The target is the alginate biosynthesis protein AlgF from a Gammaproteobacteria bacterium.

Target sequence: MWKTVIEQLLKLSLLVSVCIGVQINAASAGSNDTRISLRHPALSALGFAQLNVTLNPALAPGETLEVYSNGQLAAGVKTAGFGIKRAAFHIWLVDDGAVEVRILDASGNTVATKASKIPSDAPRGKSLPPLKQTADRPSVSLLRARKNKVMFRLQHGLAPGRTGYVDLKGDSGSLTLKAKPYLYKKANITFYLDRDPGNLKLASTRSE

Starting antibody Fv, with heavy (HC) and light (LC) chains each numbered sequentially: VH: EVQLVESGGVLVKPGGSLKLSCAASGFTFSEYFMSWVRQTPEKRLEWVATISRKGTLLYYTDDVKGRFTVSRDNARNNLFLQMSHLRSEDTGIYYCSRFDERSGIDFWGRGTTLTVSS VL: DIQMTQSPTSLSVSVGETVTITCRISENVFIGVAWYQQKEGKSPQLLVYADDYLADGVPSRFSGSGSGTQYSLKINSLQSEDFGNYYCQHVYNFPLTFGGGTKVEIK

The predicted pose of the binder on its target:
């Protein structure tokens, strides 16, 4: 039952949309750029979506994967010493549910992008009201961090406009996640790595 | 002010049919999912059906699948529940409700009473 | 289907006492437990949504809490207008299952 919910979170994807041009261009993204594949599960009644990102070739060390929801950065990840083959984000979809995924190189240039849009009549997330008391940094539960898989849960909101950072460090690599408040209120996030970084542990949490 | 006013609840014999209506005002009806919830004589609340903003997604509790149809008229701000093959277990107060994708059911109508009895 | 087990079924309490109502869920839900109050002869009204947010106009003596499979509604310093029935509901995924209800009545 609980494991089924996690598995559903991992199996979702979204279709490409409009970041490069008109709607027709979004429909043809698979013919021009196949590095990023998006899938999403059936949406919840509250507009939560699971966003599954498959990368071929994998996210390289020094590159950044970024997820945008309706033009706002929802999450990003960067590694050193290993790459990411797949990522699963449990995120809020806002407005028309437009999602964009970008890969940035070490200089911050966009080197790949894929966008998707959910059906206009599907459930859509709305921002939760700001918390009366906000945390100085994200609250993290590290659910699994061994071999080629990292799973963790983010809990607690930051003040609107703040970005939370979670740093993991292992024997032969590191991972930094950044997250925004509406993804971050409650999220399960999983990364599938291209190799075992050894002893990946929570090193710090911070915010900006 | 949000208002949801149900009508059409009456006494019906088992096997009968009935259509409930709900008139909505005070909000942009076409921007909300809408639900039907019933309350049994024992005071239990049971979710019955939900319909998406444009009516392309329809959700039903298992007990009513094949017997009940939820629909909406966005031009006239009306929600409907067409019921057939009514059973005594369908007896209760039927609430029209507004479904908000952030909070769930955030507004309830006054209810209309359906009695299914021989 | 997700089952919602609400306890206690009823409470007899005095004004000023603290009340806690518990809702246990057969599956670990992520977010989306709501709480409703129904006063005698009235329609239900939303109290708490998304586990721990108060609906507009709800007094601060009400609070929601919980995660995973256990959620609670707490009423601090119960007032005379708080007597009635209380229901939890899971609203994360369809079907949108309700708990069995808790009657809070004067001692």

Every structure and binding outcome here is computed rather than measured.

With HC T56S and LC V91E/Y92F in place, the binder is predicted to underperform the starting design, which remains the incumbent. HC S56 keeps the hydrogen bonds to target D121, and LC F92 still rests on target F48. LC E91, however, sets a carboxylate against the hydrophobic target L46, a plausible cost.

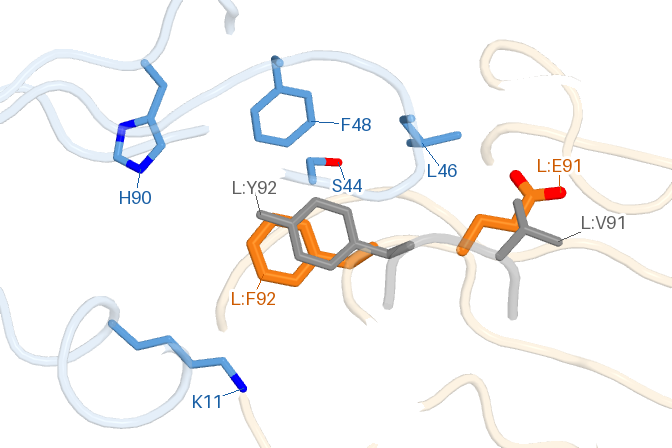
LC V91E/Y92F near target L46 and F48, with old side chains gray, new ones orange and target residues blue. Only one of the repeated predictions is pictured each time, with dashes for its possible hydrogen bonds; a bond that most other predictions lack is treated as absent in the text.

In the presence of HC F33K and LC I31M, predicted binding is greatly diminished. LC M31 packs more fully against target F48, Y184 and K186. HC K33 trades aromatic packing on target A122 and P123 for a backbone hydrogen bond to target A45, probably a poor exchange.

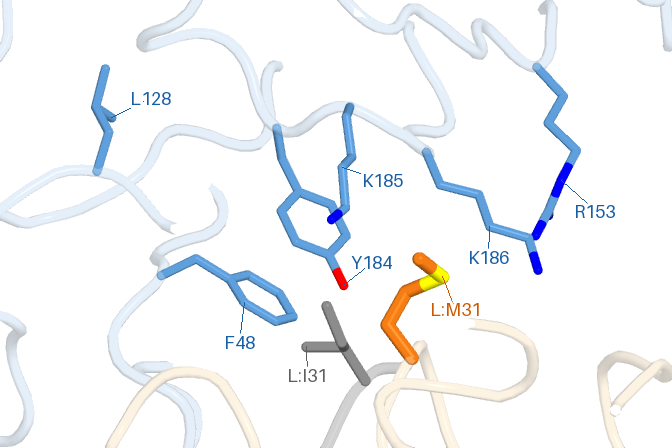
LC I31M beside target F48, Y184 and K186.

If you make HC S52V and LC N28D/I31L, predicted binding falls sharply. No reliable pose emerges, so the cause is uncertain, though valine lacks the hydroxyl with which HC S52 bonds to target D121.

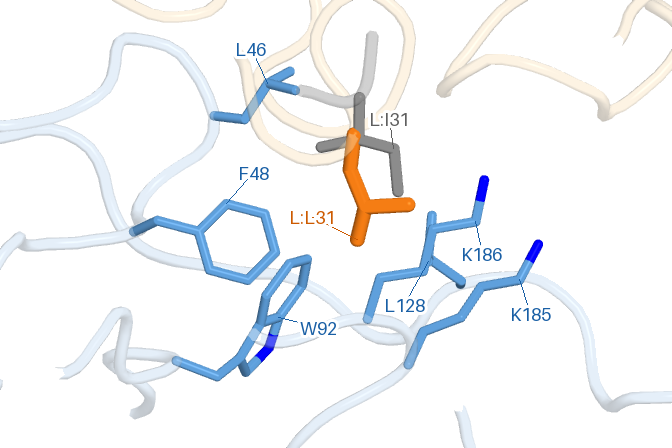
LC I31L near target L46, F48 and K186.

Bearing HC T56K/R102N and LC N93D, the binder is expected to bind far less strongly. The incumbent's HC T56 hydrogen-bonds to target D121, and HC R102 to the backbone of target S127. The variant cannot be placed confidently, so the fate of these contacts is unknown.

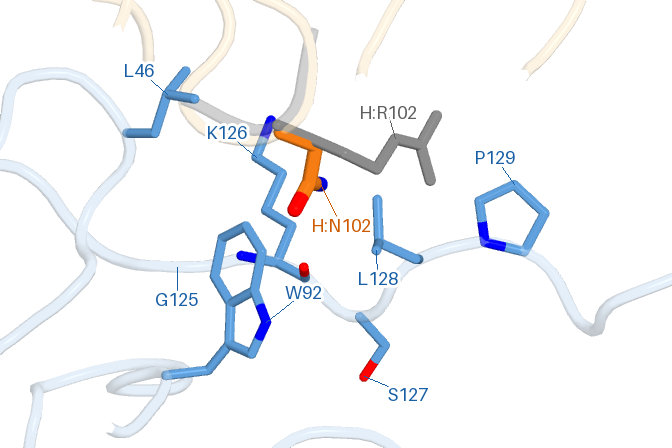
HC R102N, laid onto the earlier design's pose, near target S127 and P129.

With HC E101Y and LC G32Y, the model puts the binder far behind the incumbent, again without a dependable pose. Both original residues lie by target L46, where the added rings may cause crowding.

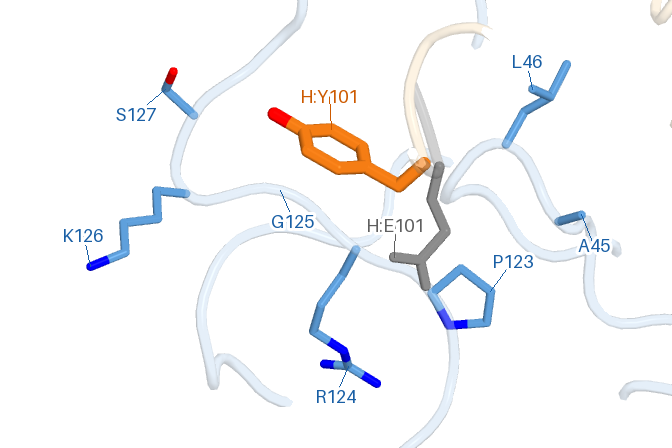
HC E101Y near target L46, P123 and R124.

In the presence of HC L57N/E101W and LC I31F, computed binding is much weaker. The mutations replace a leucine resting on target A122 and a glutamate bonded to the backbone of target R124. Added bulk may again be at fault, but the pose is too uncertain to tell.

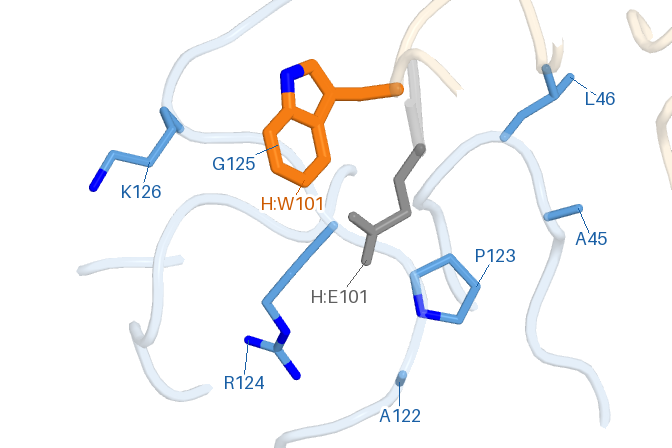
HC E101W near target L46, P123 and R124.

If you make HC R102E and LC Y53D/Y92F, predicted binding goes up, and this variant becomes the incumbent. The pose shifts. HC E102, in CDR-H3, gives up arginine's contact with target S127 to pack on target W92 and form a salt bridge with target K185. LC D53, in CDR-L2, exchanges packing on target L131 for salt bridges with target K185 and K186, while LC F92 adds packing on target S44 and L46. Acids meeting a lysine-rich patch offer a likely explanation, though no mutation is tested alone.

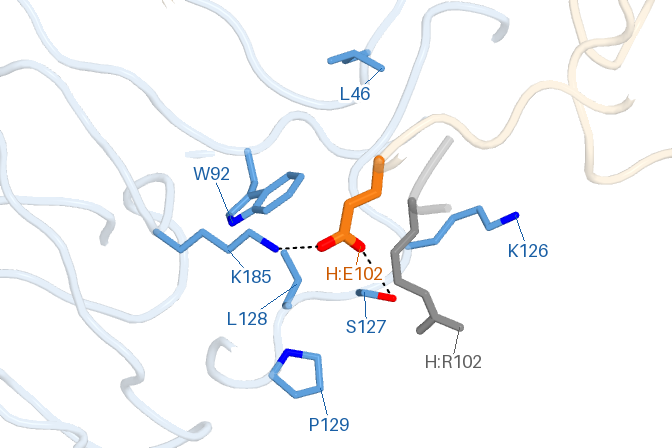
HC R102E near target W92, P129 and K185.

Bearing LC I31V/G32S/D51E, the binder is predicted to bind more strongly, and these mutations are carried forward. LC E51 forms a salt bridge with target R153, which the shorter aspartate only grazes. LC V31 withdraws from target F48, Y184 and K186, and LC S32 makes only glancing contact. LC Y49 and LC A50 now pack on target K132 and K186, respectively, suggesting that CDR-L2 settles closer.

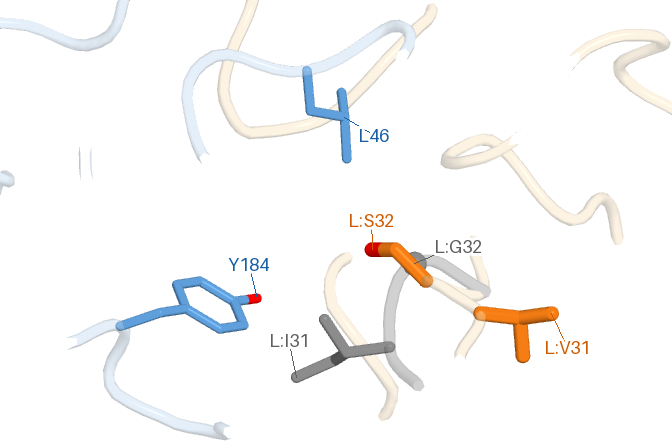
LC I31V/G32S near target L46 and Y184, with the old binder laid onto the new pose.

With HC T56S/F99M, the binder is modelled to outbind the incumbent and replaces it. HC S56 preserves threonine's hydrogen bonds to target D121. HC M99 loses most of phenylalanine's packing on target A45 and L46, and HC E101 loses its bond to target R124, while LC F92 gains target A49. These contacts do not readily explain the improvement.

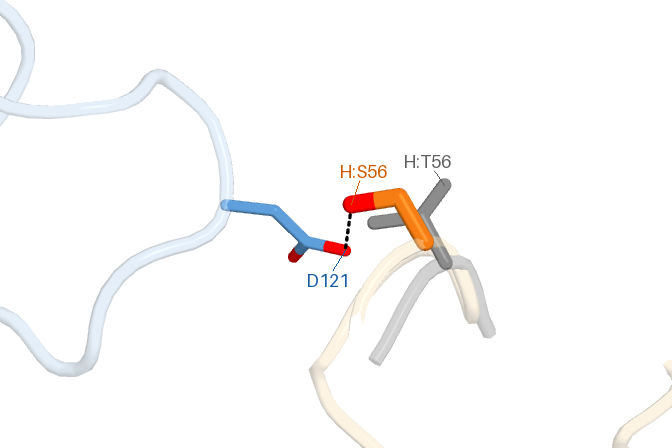
HC T56S beside target D121.

In the presence of HC E101A/E102G, predicted binding is severely diminished, and the variant is dropped. HC A101 loses the backbone hydrogen bond to target G47. HC G102 gains one to target L46 but forfeits the salt bridge to target K185 and packing on target W92 and P129. Trimming both side chains probably leaves CDR-H3 with too little grip.

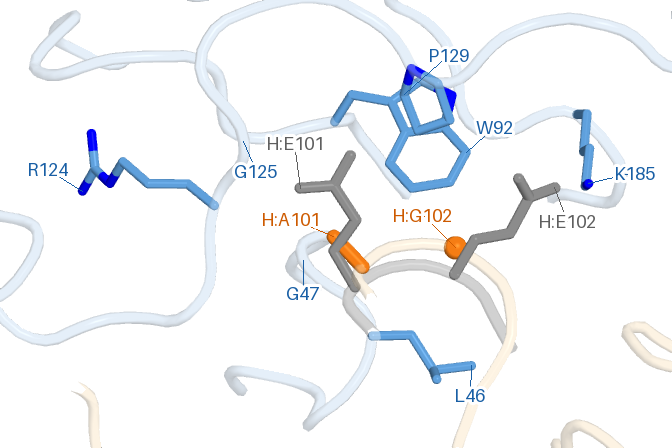
HC E101A/E102G near target G47, W92, P129 and K185.

If you make HC E31K/R53K and LC F30P, expected binding drops steeply. Charge reversal at HC 31 removes a salt bridge with target K126. HC K53 lacks arginine's hydrogen bonds to the backbone of target S120 and A122. LC P30 only brushes the surface where phenylalanine packs on target F48, H90, Y184 and N188. Any of these losses could contribute.

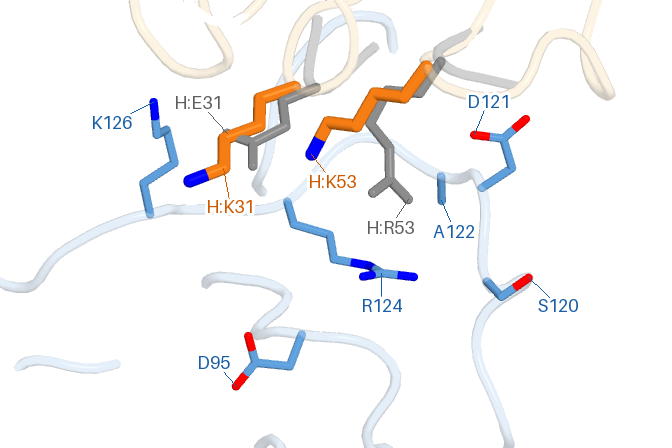
HC E31K/R53K near target S120, A122 and K126.

Bearing HC E102R and LC S32G/D53Y, all reversions to starting residues, the binder is predicted to bind much less strongly. The pose shifts, the salt bridges from HC 102 and LC 53 to the target's K185/K186 patch disappear, and LC F30 leaves target F48 and Y184. This supports the inference that the patch prefers acidic partners.

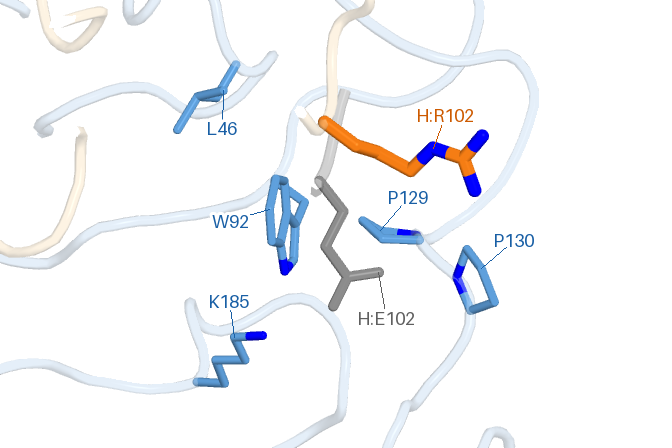
HC E102R near target P129, P130 and K185.

With HC R53H/L57H and LC F92I, the binder is computed to fall well short of the incumbent. The histidines pack around target D121, but arginine's bonds to the backbone of target S120 and A122 are gone. LC I92 keeps the backbone bond to target A45 while exchanging packing on target S44 and A49 for target L46. Arginine's reach and the flat aromatic ring may both be missed.

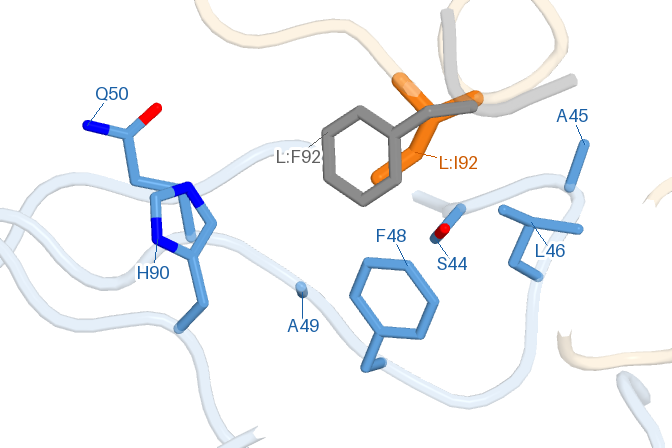
LC F92I near target S44, A45, F48 and A49.

In the presence of HC G55R/E101I and LC D53V, predicted binding is about unchanged, and the incumbent stays. HC I101 keeps the backbone bond to target G47 and packs on target R124. HC R55 loses glycine's bond to target D121, which gains a salt bridge from HC R53. LC V53 gives up the lysine salt bridges, so these seem dispensable here, perhaps offset by the gains.

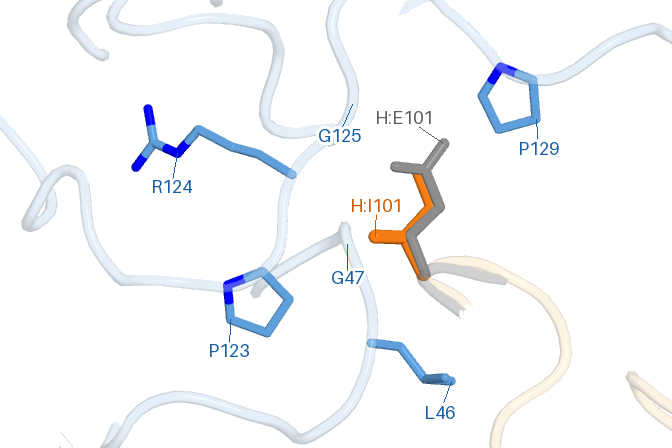
HC E101I near target G47 and R124, with the old binder laid onto the new pose.

If you make HC F33W/G55M, predicted binding stays roughly level, and neither mutation is kept. HC W33 preserves aromatic packing on target A122 and P123 and adds a hydrogen bond to the backbone of target D121. HC M55 bonds to target D121 through its backbone, as glycine does, which may explain the tolerance.

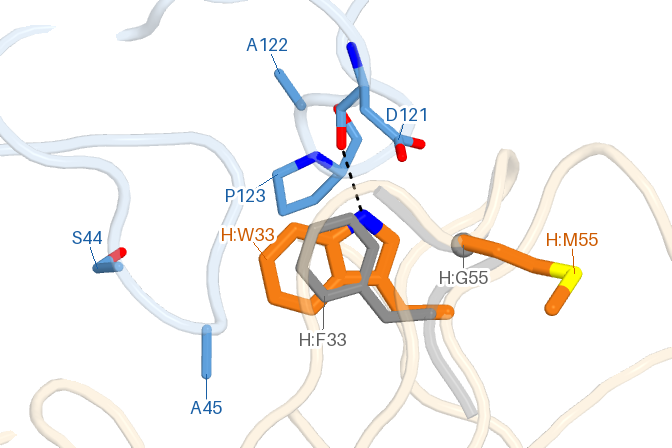
HC F33W/G55M near target D121, A122 and P123.

Bearing HC E101T and LC A50Q/D53W, the binder is expected to bind far more weakly. HC T101 retains the bond to target G47, LC Q50 adds one to target Y184, and LC W53 replaces salt bridges with packing on the target's lysines. Since valine at LC 53 is tolerated in another combination, crowding in CDR-L2 may matter more than lost charge, though the contacts do not establish this.

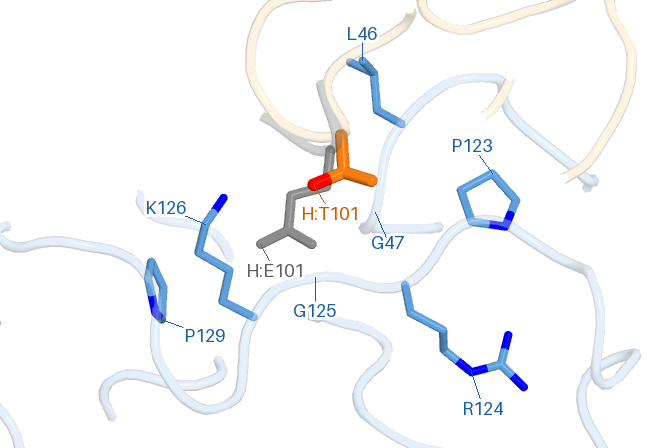
HC E101T near target G47 and R124.

The best design carries HC T56S/F99M/R102E and LC I31V/G32S/D51E/Y53D/Y92F. It has a confidently modelled interface and is predicted to bind far better than the start.

Final sequence: VH: EVQLVESGGVLVKPGGSLKLSCAASGFTFSEYFMSWVRQTPEKRLEWVATISRKGSLLYYTDDVKGRFTVSRDNARNNLFLQMSHLRSEDTGIYYCSRMDEESGIDFWGRGTTLTVSS VL: DIQMTQSPTSLSVSVGETVTITCRISENVFVSVAWYQQKEGKSPQLLVYAEDDLADGVPSRFSGSGSGTQYSLKINSLQSEDFGNYYCQHVFNFPLTFGGGTKVEIK

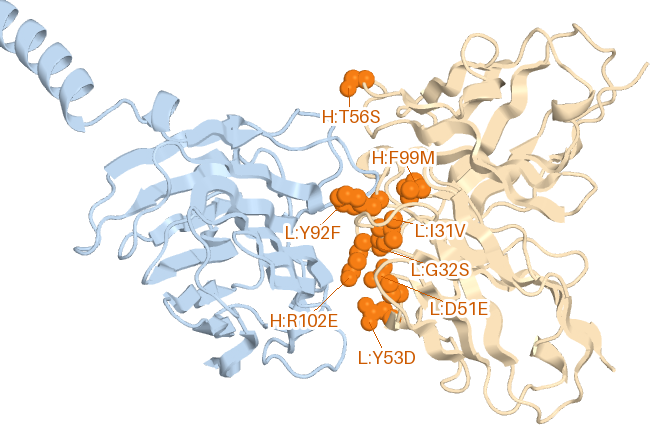
The final complex, with the target pale blue, the binder pale orange and side chains that differ from the start as orange spheres.

The predictions favor a binder that meets this target's basic residues with acids: HC E102 at target K185, LC E51 at target R153, LC D52 and LC D53 at target K186, LC D56 at target K132, and HC E31 at target K126. They also favor a CDR-H2 that surrounds target D121 with hydrogen bonds, using backbone groups, small hydroxyl side chains at HC 52 and HC 56, and arginine at HC 53.

Elsewhere the modelled preference is for nonpolar packing: an aromatic ring at HC 33 over target A122 and P123, phenylalanines at LC 30 and LC 92 around target F48, and valine at LC 91 against target L46. Combinations that put charge at HC 33 or LC 91, large rings at HC 101 or LC 53, or strip the side chains from HC 101 and HC 102 are predicted to bind worse. Because every variant changes several residues, these preferences remain inferences from groups of mutations.